The target is the LexA repressor DNA-binding domain-containing protein from uncultured Polaribacter sp., possibly a single domain of it.

Target sequence: MKKFNLTKKQLKLFNFIKKYIDENNMAPSYEEMKVGTGVSSKCLIFVKINQLQERGWIEKLPGKSRSIIIKV

Starting minibinder sequence: SRRERRRIRREIERLGREVAAGRSRNPARTARELQRLYRILVAANDDEDDPLLEMLMAVMNRLGRAIFGDRYDINDPDDMERFLRYRQ

Structure prediction before any mutation:
């Protein structure tokens, strides 16, 4: 799968997710991502997660919390 | 492009007026148009605090409440997913 460059705020979220998984051995919740990155709402977090997936950096399972996997 | 963003803004404003007035004659078709615009704006990806995407989500939230009930909340990821999958 081909990866595309991330914007500054997309990269901030990606790095938060990566660090969270490294420290906790599980994916963060949407609330934790919102708080940890300073984004104003969970629906904006949802949008950014979809963008990270479209750009090849993560996968998630629809409708499942804590389902994010980093793609290498 | 700036021209396409103005076109999208006009479409969002039109759909927003239909939903706000309670005059969506075909809610499933209105939802499909909102879903299409969502995919365009997400793919364009310019988007930190994109005012068009915020406008679109407000319209989706209002329509979602009309379709799914007053407890519908676009800020709930499950409800966001539910709207994006809605058909008919």
């Amino acid at each position: 799968m081909k990866k595309f460059n991330l914007t500054k705020k997309q990269l901030k979220l990606f790095n938060f997710i990566k660090k969270y998984i490294d420290e906790n051995n599980m994916a963060p919740s949407y609330e934790e991502m919102k708080v940890g990155t300073g984004v104003s709402s969970k629906c904006l977090i949802f949008v950014k997660i979809n963008q990270l997936q479209e750009r090849g950096w993560i996968e998630k399972l629809p409708g499942k919390s804590r389902s994010i996997i980093i793609k290498v | 492009s700036r021209r396409e963003r103005r076109r999208i803004r006009r479409e969002i404003e039109r759909l927003g007026r239909e939903v706000a007035a309670g005059r969506s004659r075909n809610p499933a078709r209105t939802a499909r148009e909102l879903q299409r615009l969502y995919r365009i704006l997400v793919a364009a990806n310019d988007d930190e605090d994109d005012p068009l995407l915020e406008m679109l989500m407000a319209v989706m939230n209002r329509l979602g409440r009309a379709i799914f009930g007053d407890r519908y909340d676009i800020n709930d990821p499950d409800d966001m997913e539910r709207f994006l999958r809605y058909r008919q």

Every structure and outcome here comes from computation, not from measurement.

## Mutant 1

Is Leu84Asn in the binder a good or bad idea for binding? A bad one: predicted binding drops below that of the starting design, which remains the running best. Leu84, in helix 4, rests against target Phe46, and the mutant cannot be placed reliably. A polar amide is probably a poorer partner than leucine for that aromatic ring.

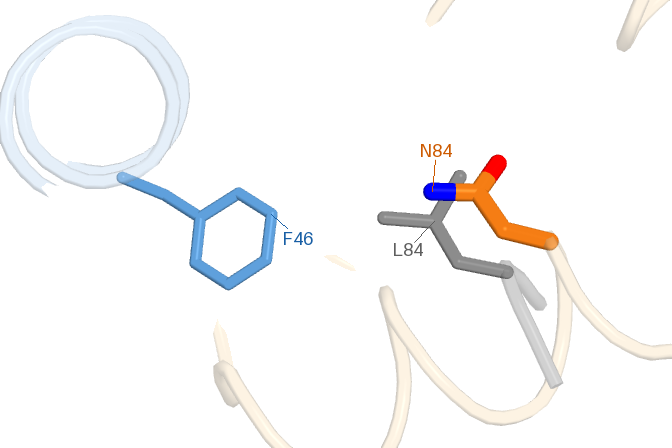
Leu84Asn beside target Phe46, with the old side chain gray, the new one orange and the target blue. Throughout, dashed lines are the polar contacts of just the one model drawn; the discussion ignores those that don't recur across predictions.

## Mutant 2

Can I order Ile74Met with Glu81Pro without worrying about losing binding? No, binding is predicted to fall. Loop residue Ile74 grazes target Cys43, while Glu81, in helix 4, lies against target Phe46 and forms a salt bridge with target Lys60. No dependable complex emerges for the mutant. Proline removes the charge and may distort the helix, though neither substitution is tested alone.

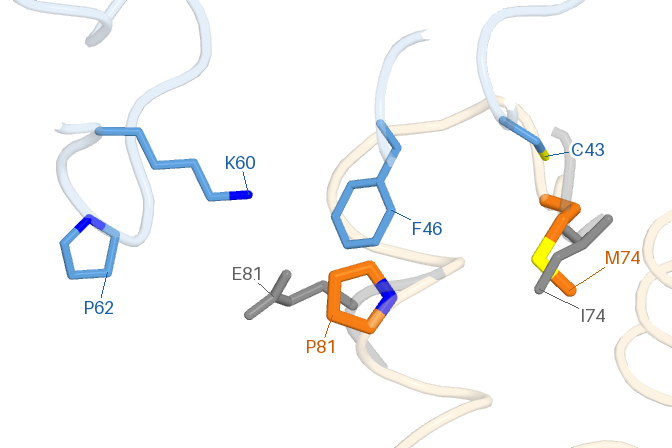
Glu81Pro and Ile74Met with target Cys43, Phe46, Lys60 and Pro62.

## Mutant 3

Will the target be bound less tightly after Asn75Leu? Yes, less tightly, according to the prediction. Loop residue Asn75 only brushes target Ser41, Lys42 and Cys43, and the mutant's placement is uncertain. Such light contacts explain little, but a bulky hydrophobic side chain may suit this loop poorly.

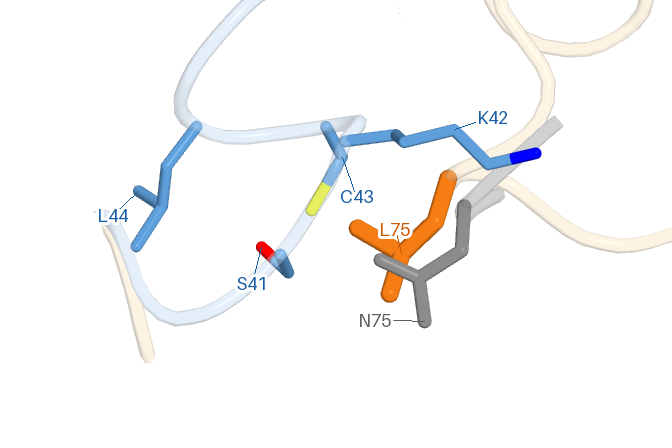
Asn75Leu laid onto the earlier design's pose, near target Ser41, Lys42, Cys43 and Leu44.

## Mutant 4

What is the expected binding outcome of Glu81Tyr? Probably diminished binding, with no trustworthy model of the complex. Tyrosine could in principle lie against target Phe46 as Glu81 does, but it cannot keep the salt bridge to target Lys60. This suggests that the negative charge matters here.

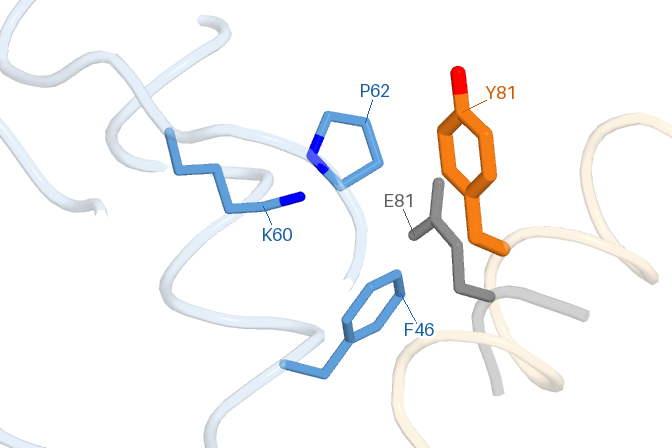
Glu81Tyr with target Phe46, Lys60 and Pro62.

## Mutant 5

Is Asn45Ser a good or bad idea? Neither, really: predicted binding holds steady, and the starting design stays the running best. Loop residue Asn45 leans on target Arg55, whereas serine hydrogen-bonds to it through the binder's backbone. Binder Asp46 gains a salt bridge to that arginine, and binder Val42 and Pro77 meet target Asn50 and Lys42, respectively. However, binder Tyr38 and Leu53 lose their packing against target Val47, so gains and losses may cancel.

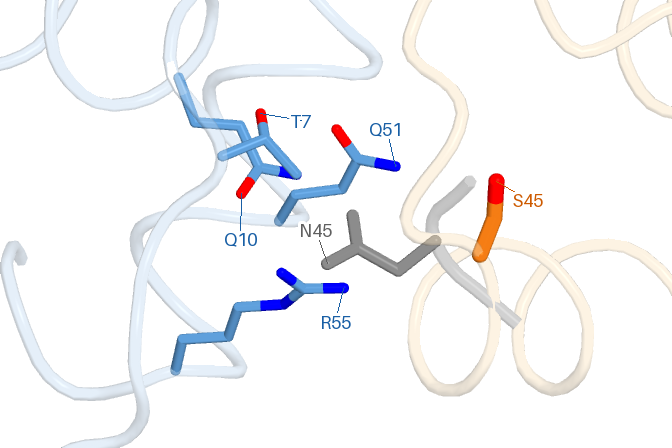
Asn45Ser with target Thr7, Gln10, Gln51 and Arg55.

## Mutant 6

Can I order Asp70Pro without risking binding? Yes, modelled binding stays about level, though the substitution is not kept. Neither residue at this loop position makes lasting contact with the target, which probably explains the tolerance.

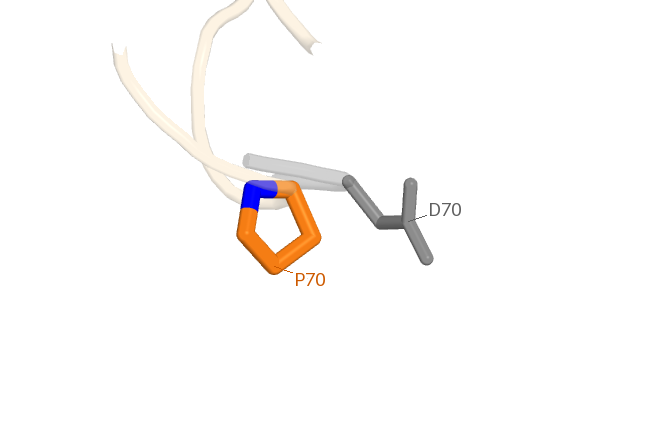
Asp70Pro, with no target residue near enough to draw.

## Mutant 7

Will the target be held less tightly after Val42Ala? No, it is predicted to be held more tightly, and this becomes the running best. Val42, in helix 2, skims target Val47, Gln51 and Glu54. Ala42 makes a backbone hydrogen bond to target Gln51. Binder Glu54 also settles against target Leu44, while binder Tyr38 loses its hydrogen bond to target Asn50. The smaller, helix-friendly side chain may let the surfaces fit more closely.

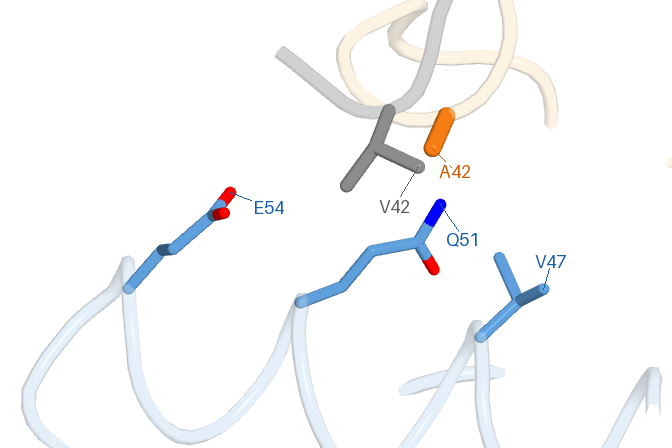
Val42Ala with target Val47, Gln51 and Glu54.

## Mutant 8

What is the expected outcome of Leu53Asn with Leu84Phe? Much weaker predicted binding. Leu53, in helix 3, sits against target Val47, and Leu84 against target Phe46. The mutant finds no convincing arrangement. Making one hydrophobic contact polar while enlarging another could spoil both, but their effects cannot be separated here.

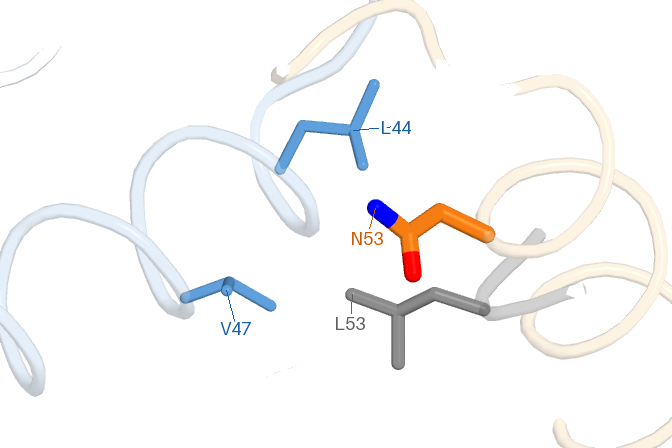
Leu53Asn with target Leu44 and Val47.

## Mutant 9

Is Ala42Val with Leu84Phe a good or bad idea? A bad one: predicted binding falls sharply. The substitutions replace the alanine whose backbone bonds to target Gln51 and the leucine against target Phe46, and the new contacts cannot be modelled reliably. Restoring valine merely undoes the earlier gain, so the size of the drop suggests that phenylalanine also hurts, perhaps through crowding.

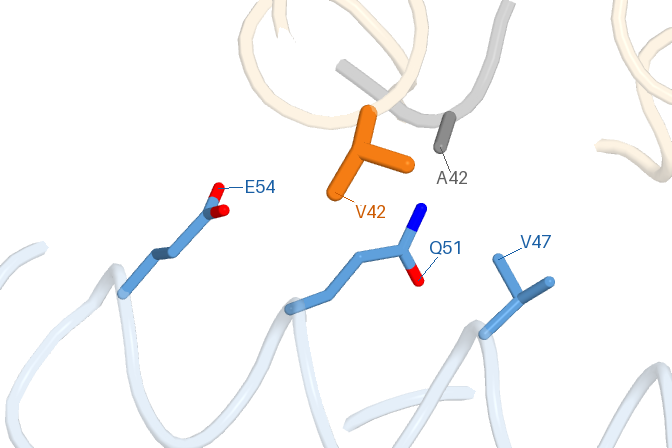
Ala42Val with target Val47, Gln51 and Glu54.

## Mutant 10

Can I order Ile74Leu with Asn75Gly without fear of losing binding? Yes, binding is predicted to improve, and both join the running best. Leu74 nestles against target Cys43, which isoleucine only grazes. Gly75 gives up the hydrogen bond that Asn75 by now makes to that cysteine's backbone, yet binder Pro77 gains packing against target Phe46, and binder Met80 against target Cys43. Leucine's shape and glycine's backbone freedom may together help seat helix 4.

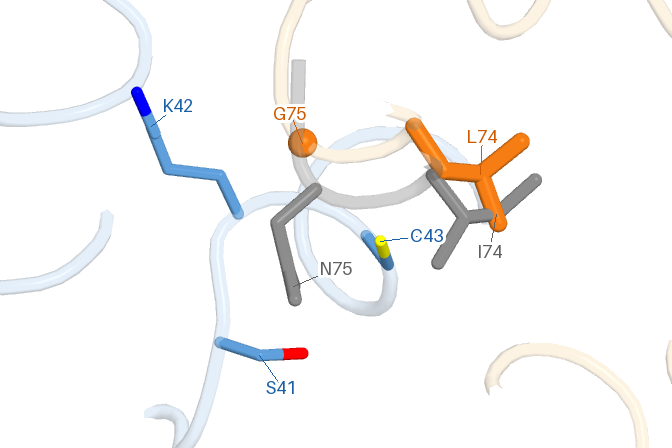
Asn75Gly and Ile74Leu with target Ser41, Lys42 and Cys43.

## Mutant 11

Will the target be bound less tightly after Asn45Arg? No, about equally tightly in the prediction, and the running best is unchanged. Asn45 now just brushes target Gln51, while arginine puts a positive charge near target Arg55. Any repulsion seems cheap, perhaps because both side chains are flexible.

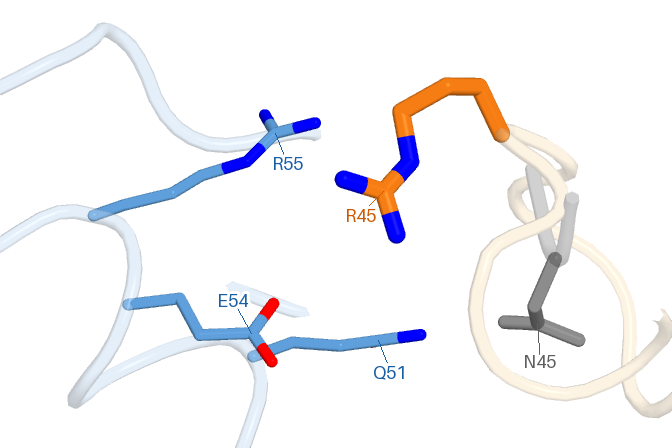
Asn45Arg, with the old binder laid onto the new pose, near target Gln51, Glu54 and Arg55.

## Mutant 12

What binding outcome is expected from Asp78Tyr? Improved binding is predicted, and tyrosine is carried forward. Asp78, in helix 4, has no persistent target contact, but Tyr78 forms a backbone-to-backbone hydrogen bond with target Gly63. Binder Pro77 and Glu81 also close onto that glycine, and Glu81 onto target Pro62, while binder Ala42 loses its bond to target Gln51. Since the new bond does not use the ring, tyrosine may help indirectly by repositioning the helix.

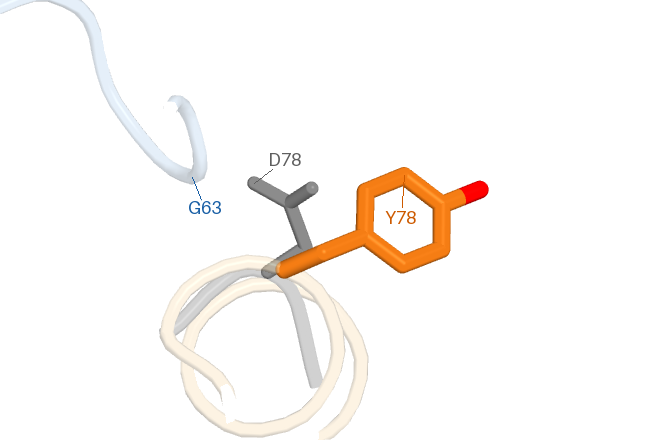
Asp78Tyr with target Gly63.

## Mutant 13

Are Tyr38Leu, Asp47Asn and Glu81Leu together a good or bad idea? A bad one: computed binding drops steeply, leaving no credible bound structure. In the running best, Tyr38 in helix 2 lies against target Val47. Loop residue Asp47 hydrogen-bonds to target Thr7 and the backbone of target Lys8 and Lys9. Glu81 pairs with target Lys60 and contacts target Phe46, Pro62 and Gly63. Losing a ring and two well-connected carboxylates could weaken several patches, so no single substitution takes the blame.

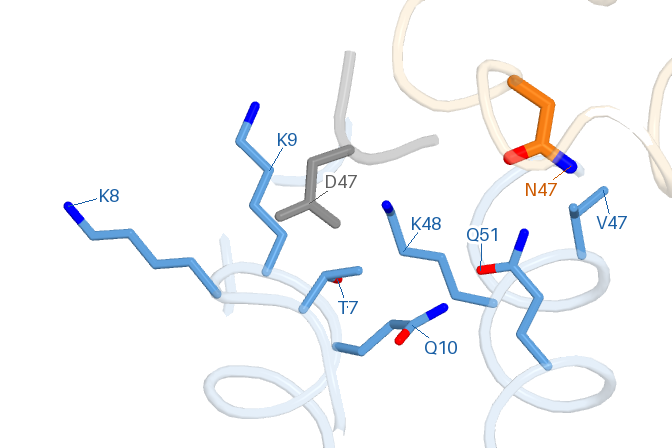
Asp47Asn laid onto the earlier design's pose, near target residues including Thr7, Lys8 and Lys9.

## Mutant 14

Can I order Glu13Arg, Asn45Arg and Met57Phe together without sacrificing binding? Yes, predicted binding rises, and all three enter the running best. Position 13, in helix 1, makes no lasting target contact either way. Arg45 trades a backbone hydrogen bond to target Gln51 for proximity to the like-charged target Arg55. Phe57, in helix 3, covers target Cys43 and Leu44, as methionine does. Binder Asp49 gains hydrogen bonds to target Ser40, and binder Leu53 shifts from target Val47 to Leu44. The ring may fill this hydrophobic patch better, but its contribution is not isolated.

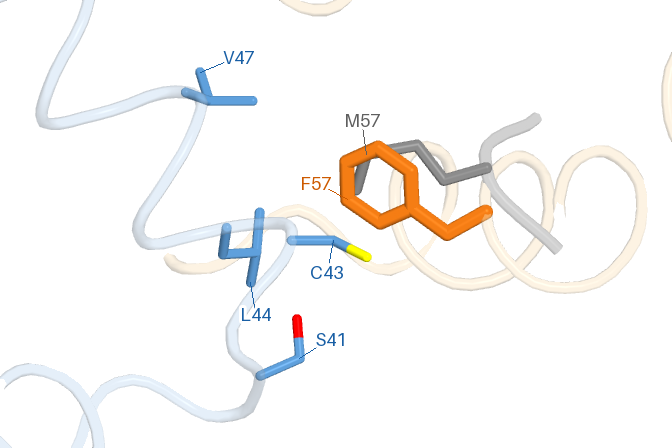
Met57Phe with target Ser41, Cys43, Leu44 and Val47.

## Mutant 15

Will the target be held less tightly after Asp49Pro with Leu74Val? Yes, weaker binding is predicted, and neither is kept. Loop residue Asp49 hydrogen-bonds to the side chain and backbone of target Ser40 and rests on target Leu44. Proline keeps none of this, whereas Val74 preserves the packing against target Cys43. The lost aspartate contacts seem the likelier cause, though valine may contribute.

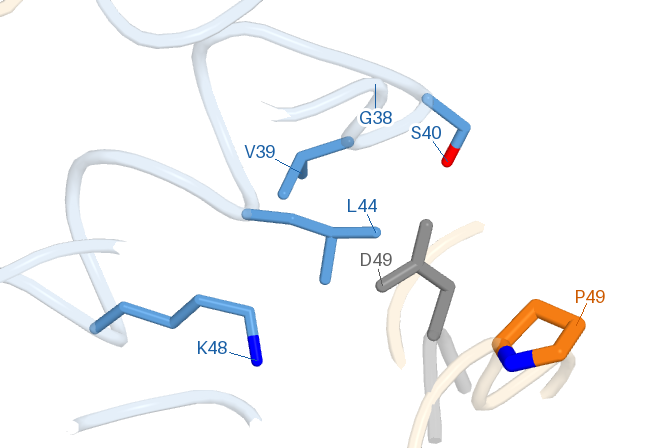
Asp49Pro with target Gly38, Val39, Ser40, Leu44 and Lys48.

## Mutant 16

What is the expected binding outcome of Glu48Gln? Probably unchanged binding, so the running best stands. Loop residue Glu48 forms a salt bridge with target Lys9, which glutamine scarcely reaches. This pair may be worth little because water competes for both charges.

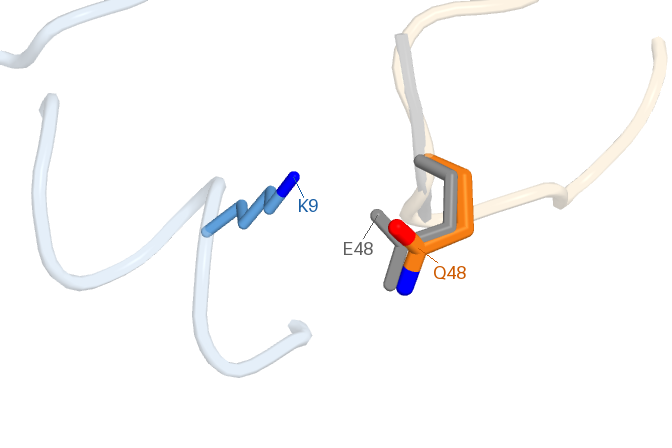
Glu48Gln with target Lys9.

## Mutant 17

Is Leu74Phe with Met80Leu a good or bad idea? A bad one: predicted binding is far weaker. Phe74 only skims target Cys43, where leucine fits closely, while Leu80, in helix 4, keeps methionine's contacts with target Cys43 and Phe46. Binder Pro77, Tyr78 and Glu81 all lose their hold on target Gly63. New contacts from binder Ala42, Asp47 and Pro77 to target Gln51, Lys9 and Lys42, respectively, do not compensate. Together, the altered shapes may shift helix 4.

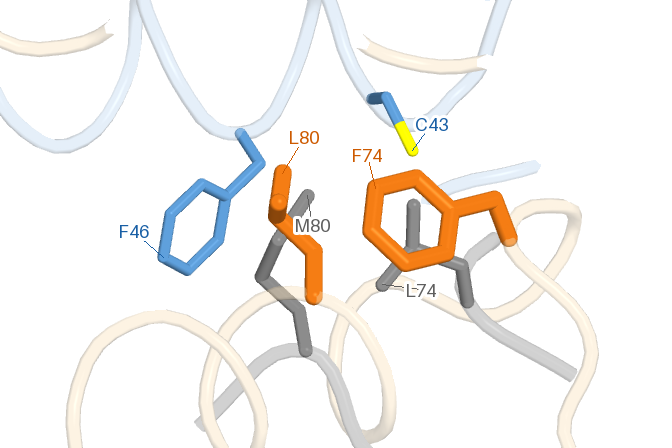
Met80Leu and Leu74Phe with target Cys43 and Phe46.

## The final design

The best design overall is mutant 14, with a confidently modelled interface and far better predicted binding than the start. It carries Glu13Arg, Val42Ala, Asn45Arg, Met57Phe, Ile74Leu, Asn75Gly and Asp78Tyr.

Final sequence: SRRERRRIRREIRRLGREVAAGRSRNPARTARELQRLYRILAAARDDEDDPLLEMLFAVMNRLGRAIFGDRYDLGDPYDMERFLRYRQ

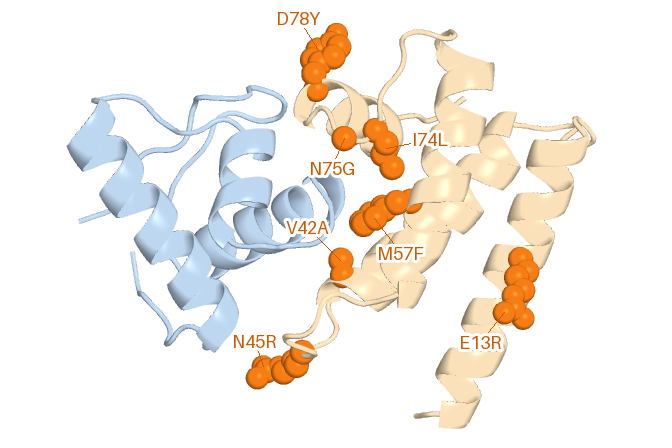
The final complex, with the target pale blue, the binder pale orange and side chains that differ from the start as orange spheres.

## What this target wants

The predictions favor well-fitted nonpolar cover over target Cys43, Leu44, Phe46 and Val47. The binder supplies it through Tyr38, a small Ala42, Leu53, Phe57, Leu74 beside a flexible Gly75, Pro77, Met80 and Leu84.

Around that patch, they favor acidic binder side chains: Glu81 at target Lys60 and, less certainly, Asp47 at target Thr7 and Asp49 at target Ser40. They also favor binder Tyr78, with its backbone bonded to target Gly63. Binder positions 45, 48 and 70 tolerate the substitutions tried.

The predictions argue against asparagine at binder position 84, leucine at 75 and removing the charge at 81. On evidence from combined substitutions, they also disfavor phenylalanine at 84, asparagine at 53, proline at 49, and Phe74 paired with Leu80.